Engineer: The target is human probable carboxypeptidase X1 (CPXM1): TGCPPLGLESLRVSDSRLEASSSQSFGLGPHRGRLNIQSGLEDGDLYDGAWCAEEQDADPWFQVDAGHPTRFSGVITQGRNSVWRYDWVTSYKVQFSNDSRTWWGSRNHSSGMDAVFPANSDPETPVLNLLPEPQVARFIRLLPQTWLQGGAPCLRAEILAC

The starting nanobody, numbered sequentially along its chain, is: EVQLLESGGGEVQPGGSLRLSCAASGFTFSSYAISWYRQAPGKQREWVSTIYSGGKTNYAESVKGRFTISRDNAKNTLYLQMSSLRAEDTAVYYCARHGYSGSYAFDYWGQGTLVTVKP

Modelled complex:
Amino acid sequence: TGCPPLGLESLRVSDSRLEASSSQSFGLGPHRGRLNIQSGLEDGDLYDGAWCAEEQDADPWFQVDAGHPTRFSGVITQGRNSVWRYDWVTSYKVQFSNDSRTWWGSRNHSSGMDAVFPANSDPETPVLNLLPEPQVARFIRLLPQTWLQGGAPCLRAEILAC
Amino acid sequence: EVQLLESGGGEVQPGGSLRLSCAASGFTFSSYAISWYRQAPGKQREWVSTIYSGGKTNYAESVKGRFTISRDNAKNTLYLQMSSLRAEDTAVYYCARHGYSGSYAFDYWGQGTLVTVKP
Repeated sequence: TGCPPLGLESLRVSDSRLEASSSQSFGLGPHRGRLNIQSGLEDGDLYDGAWCAEEQDADPWFQVDAGHPTRFSGVITQGRNSVWRYDWVTSYKVQFSNDSRTWWGSRNHSSGMDAVFPANSDPETPVLNLLPEPQVARFIRLLPQTWLQGGAPCLRAEILAC
Repeated sequence: EVQLLESGGGEVQPGGSLRLSCAASGFTFSSYAISWYRQAPGKQREWVSTIYSGGKTNYAESVKGRFTISRDNAKNTLYLQMSSLRAEDTAVYYCARHGYSGSYAFDYWGQGTLVTVKP
């Protein structure tokens, strides 16, 4: 395996370093967008099993602040672990920043365009995408491009970094 | 357009059985948790049972052991098999689609089907 996980799954990356463009509810907030996090089973609890953007969010993104310049090398995603409703992102782009204001994208060498990474097709199976070129930055964003028809962009993630 | 249409209600004697159906259309049925609720005259709507997107089921204590919720994803249909019916089961029964979180986020309801348990 390449570079180690940054620590979304392990909680080494604290909740305060996770942000998103929007959330359906607190229980689907960015703090729930951690690989392998599991939904609670009780009605009305605050422990759903992914980050989910609002359905009306035209530009959804999930952001991780590594806290310092970090060499990002890959992304692992899962869909929503839920007893309520299955959802998953089916493709996404990746962006980087040093100041959370100016962003640049991961590029697809064959098309000359921003890379679009194939993501998930079910709620649980993790999908690994290595970046075409590792990028040194402080912030990384996942920008869902497509998701389950009739659903919302939902994901859990881990970031690989050296 | 999301639609939920309940059927199968009617009159039954105490101790009898009924099977309710909820026909769903306009959405990916298998991806959603779907519930039965009921409302007796003059009372607040009461949760009866939920079948979750993964197939797990849960029941209100008052119906546990007597009612069985199931779904047929190929037919886009939710069912409630009711047995050992009692007078307190008299109500209009509704199916409801859950939104993204919990029972507090319902986004669509059916029109209801009346169940009457005669004395």

Analyst: All structures and binding effects here are predictions, not experimental findings.

Engineer: What happens to binding with p.Tyr52Ala in CDR2, where the tyrosine has no reliably placed contacts?

Analyst: Predicted binding stays equally poor. Neither design docks convincingly, so contacts explain nothing, and the start remains the running best.

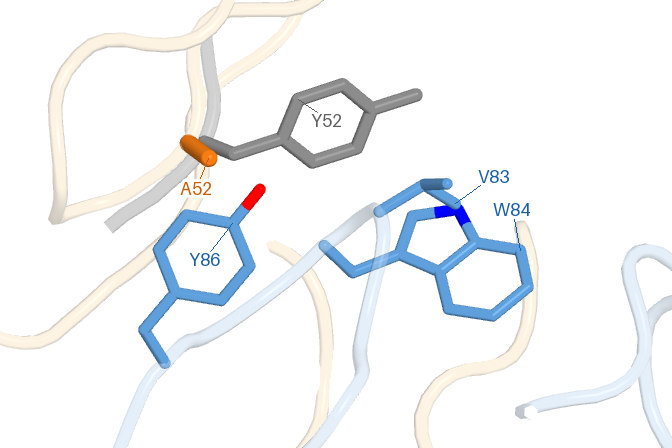
The p.Tyr52Ala site near target Val83, Trp84 and Tyr86, with the old binder overlaid on the new pose (old side chain gray, new orange, target blue). Here and below, any dashes link polar atoms that lie close in one sampled model; only those that persist from model to model count as bonds in the text.

Engineer: Would p.Tyr100Ser, p.Ser101Lys and p.Ser103Asp, at CDR3 positions with no established partners, make the binder better?

Analyst: Probably not; predicted binding looks unchanged. There is still no trustworthy pose, and none is kept.

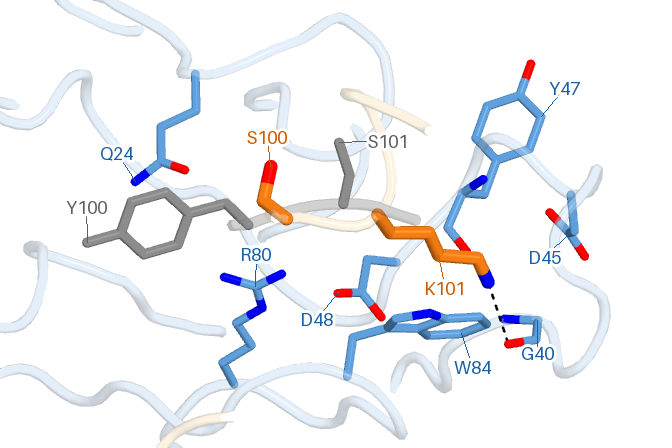
Substitutions p.Tyr100Ser and p.Ser101Lys near target Gln24, Asp45, Asp48 and Trp84.

Engineer: True or false: p.Thr50Arg and p.Ser53Thr in CDR2, with p.Ser103Gly in CDR3, would boost this unsettled binder's affinity.

Analyst: True, predicted affinity rises greatly, making this the running best. Arg50 forms a salt bridge with target Asp43 and rests against Trp84. Thr53 hydrogen-bonds to the target backbone at Ser82 and Val83 and lies along Val83 through Tyr86. Gly103 only grazes target Trp84. Charge pairing and a snug loop fit plausibly anchor the binder, though no substitution can be credited alone.

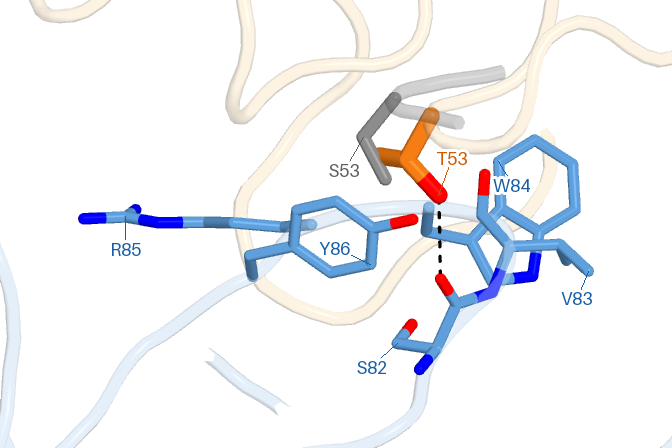
Substitution p.Ser53Thr beside target Ser82 through Tyr86.

Engineer: In CDR1, Ser31 pairs backbone to backbone with target Tyr86. Does p.Ser31His strengthen or weaken the complex?

Analyst: Neither, in the prediction, so it is dropped. Histidine keeps that hydrogen bond and leans on target Tyr86, Trp88 and Leu148, but the wider contact brings no evident benefit.

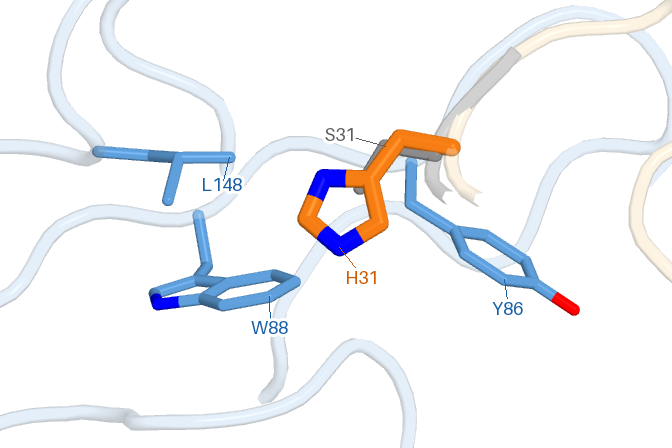
Substitution p.Ser31His with target Tyr86, Trp88 and Leu148.

Engineer: CDR3's Gly102 and Tyr104 brush target Trp84 and Asp43, respectively. Do p.Gly102Ser and p.Tyr104Trp make a weaker binder?

Analyst: Not weaker, just about equivalent as modelled. Ser102 still skims target Trp84, and Trp104 finds no stable partner, suggesting both are peripheral. Neither is kept.

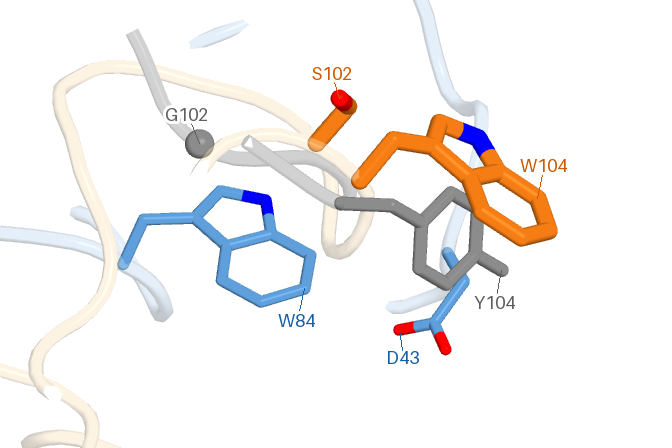
Substitutions p.Gly102Ser and p.Tyr104Trp near target Asp43 and Trp84.

Engineer: CDR1's Ser30 grazes target Tyr86, while CDR3's Tyr100 lies against target Gln24, Arg85 and Ala152. What happens with p.Ser30Phe and p.Tyr100Met?

Analyst: Predicted binding increases, and both join the running best. Phe30 meets target Tyr86 and Trp88. Met100 keeps the tyrosine's partners, adding target Cys52 and a hydrogen bond from its own backbone to target Arg80. Aromatic packing, methionine's flexibility or both may help.

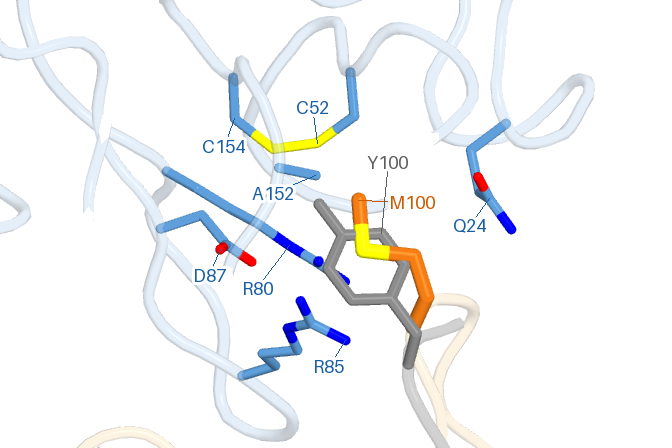
Substitution p.Tyr100Met among target Gln24, Cys52, Arg80, Arg85 and Ala152.

Engineer: CDR2's Asn58 scarcely reaches target Asp43. Would p.Asn58Lys help, together with p.Met100Tyr at that methionine site?

Analyst: Probably not; computed binding looks unchanged, so neither stays. Lys58 forms a salt bridge with target Asp43, and Tyr100 hydrogen-bonds to target Asp87. These polar contacts may only repay the cost of displacing water.

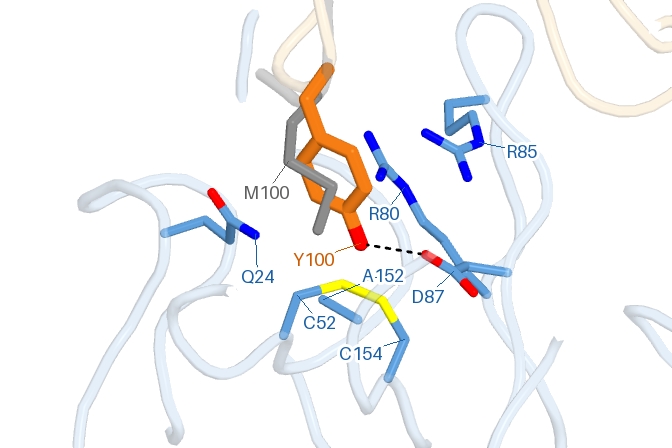
Substitution p.Met100Tyr among target Gln24, Arg80, Arg85 and Asp87.

Engineer: Binder Ser31 contacts target Tyr86, Met100 sits against target Gln24 and Arg85, and Gly102 skims target Trp84. True or false: p.Ser31His, p.Met100Tyr and p.Gly102Arg would boost affinity.

Analyst: False; predicted affinity falls, and the running best stands. His31 adds target Trp88 and Leu148, and Tyr100 hydrogen-bonds to target Arg80 and Asp87. However, Arg102 only brushes target Asp43, Leu46 and Trp84, and binder Phe30 loses target Tyr86. A bulky, unpaired charge may be costly, but its effect is not isolated.

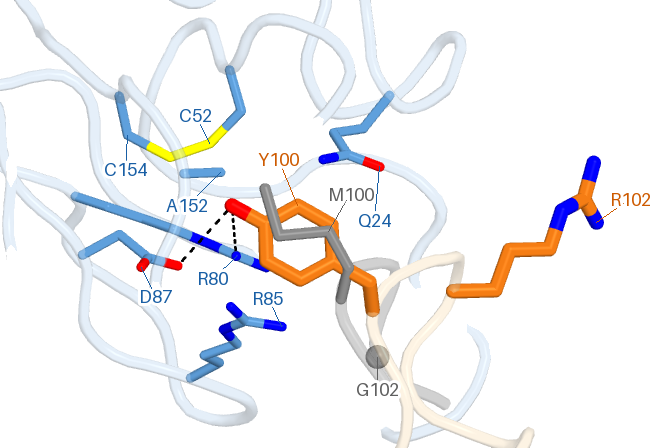
Substitutions p.Met100Tyr and p.Gly102Arg with target Gln24, Arg80, Arg85 and Asp87.

Engineer: Binder Gly103 lightly touches target Asp43 and Trp84. Does p.Gly103Phe strengthen or weaken the complex?

Analyst: It is predicted to do neither, so glycine stays. The ring settles against both residues, but binder Ser31 and Met100 lose packing with target Tyr86 and Cys52, respectively, perhaps cancelling the gain.

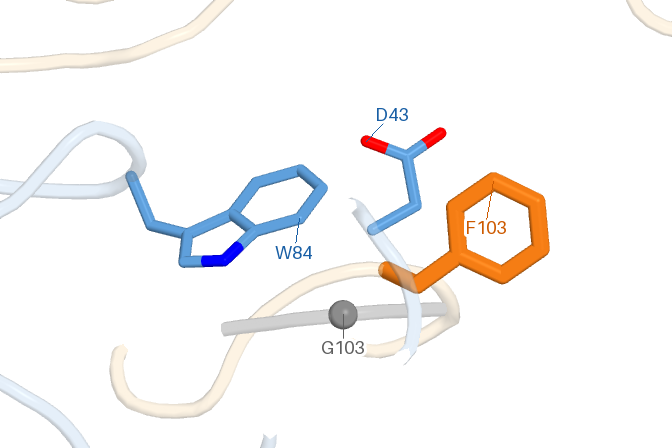
Substitution p.Gly103Phe beside target Asp43 and Trp84.

Engineer: CDR2's Lys56 just reaches target Leu41. Does p.Lys56Arg make a weaker binder?

Analyst: Not weaker; predicted stronger, in fact, and it becomes the running best. Arg56 hydrogen-bonds to the backbone of target Leu41. The charge is unchanged, so arginine's reach and hydrogen-bonding geometry probably matter.

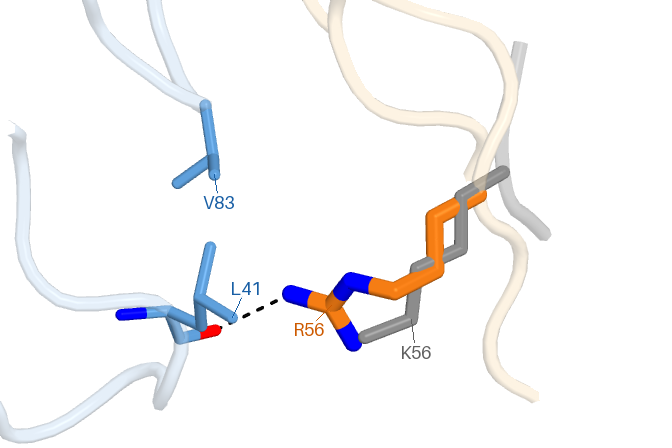
Substitution p.Lys56Arg near target Leu41 and Val83.

Engineer: In CDR3, Gly99 grazes target Arg85, while Met100 now also contacts target Leu28 and Glu55. What happens with p.Gly99Asp and p.Met100Tyr?

Analyst: Modelled binding stays put, and neither is kept. Asp99 forms a salt bridge with target Arg85, while Tyr100 trades methionine's packing partners for target Trp84. The gains and losses may balance.

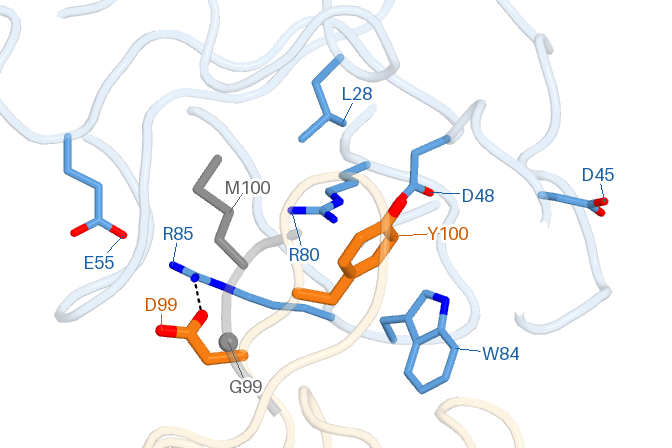
Substitutions p.Gly99Asp and p.Met100Tyr with target Arg80, Trp84 and Arg85.

Engineer: Would p.Met100Tyr alone be better, replacing that methionine nestled among target Gln24, Leu28, Cys52, Glu55, Arg85 and Ala152?

Analyst: Probably not; predicted binding looks slightly worse, so methionine stays. Tyrosine gains hydrogen bonds to target Arg80 and Asp87 but loses Glu55. A flexible chain may fit these surroundings a little better.

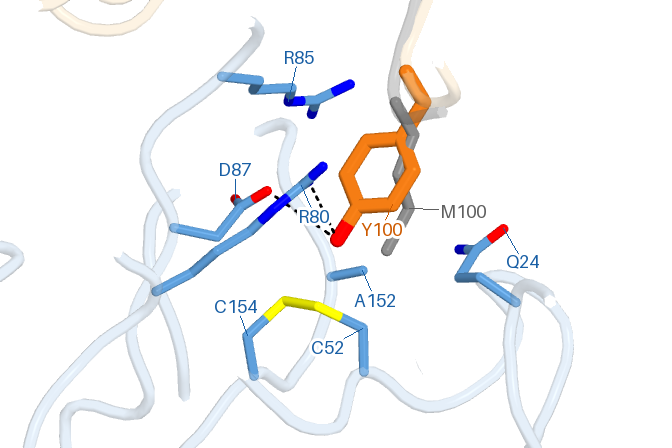
Substitution p.Met100Tyr among target Cys52, Arg80, Arg85 and Asp87.

Engineer: Binder Ser31 and Met100 hold those same partners, and CDR3's Ser101 brushes target Gln24, Ser25, Leu28 and Trp84. True or false: p.Ser31His, p.Met100Tyr and p.Ser101Pro would boost affinity.

Analyst: True, predicted affinity goes up, and all three enter the running best. Pro101 nestles against target Leu28, Leu46, Asp48 and Trp84. His31 covers target Tyr86, Trp88 and Leu148, Tyr100 makes only glancing contact, and Gly103 gains a backbone hydrogen bond with target Asp43. Neither His31 nor Tyr100 helps alone in earlier variants, so proline may be shaping CDR3 favorably, though the gain belongs to the combination.

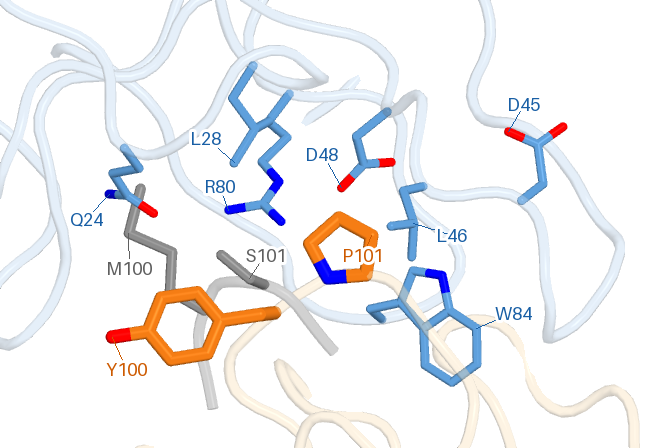
Substitutions p.Met100Tyr and p.Ser101Pro among target Leu28, Leu46, Asp48 and Trp84.

Engineer: Binder Arg50 holds target Asp43 and Trp84, and Thr53 bonds to the target backbone at Ser82 and Val83. Do p.Arg50Asn and p.Thr53Leu strengthen or weaken the complex?

Analyst: They weaken it in the prediction and are dropped. Asn50 loses the salt bridge and hardly reaches target Trp84. Leu53 retains the packing and backbone pairing but lacks threonine's side-chain hydrogen bonds, and binder Arg56 releases target Leu41. These losses probably explain the decline, though each substitution's share is unknown.

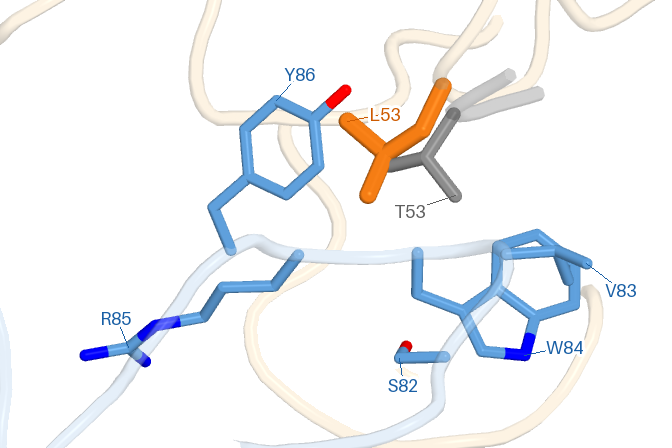
Substitution p.Thr53Leu beside target Ser82 through Tyr86.

Engineer: Which design is best overall?

Analyst: It carries p.Ser30Phe, p.Ser31His, p.Thr50Arg, p.Ser53Thr, p.Lys56Arg, p.Ser101Pro and p.Ser103Gly, and is predicted to bind far better than the start, in a well-defined pose: EVQLLESGGGEVQPGGSLRLSCAASGFTFFHYAISWYRQAPGKQREWVSRIYTGGRTNYAESVKGRFTISRDNAKNTLYLQMSSLRAEDTAVYYCARHGYPGGYAFDYWGQGTLVTVKP

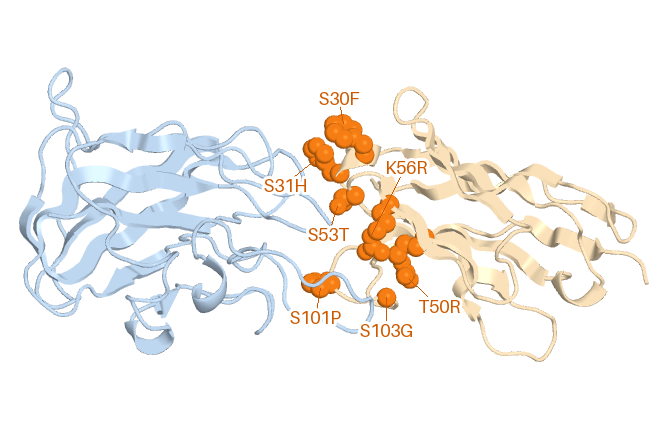
The final complex, target pale blue and binder pale orange, with side chains that differ from the start as orange spheres.

Engineer: What does this target want from a binder?

Analyst: The predictions favor surrounding target Trp84, here with binder Ala33, Arg50, Tyr52, Thr53, His98 and Pro101, while binder positions 31, 33 and 53 pair with that loop's backbone. In CDR2, they favor arginine at 50 for target Asp43, a small hydroxyl-bearing threonine at 53, and arginine at 56 to reach the backbone of target Leu41. Rings at binder positions 30 and 31 and proline at 101 are favored within combinations, while the choice at 100 depends on context.

They argue against removing the polar anchors at binder positions 50 and 53 together and, less certainly, against arginine at 102. Extra salt bridges or aromatic contacts do not reliably improve predicted binding.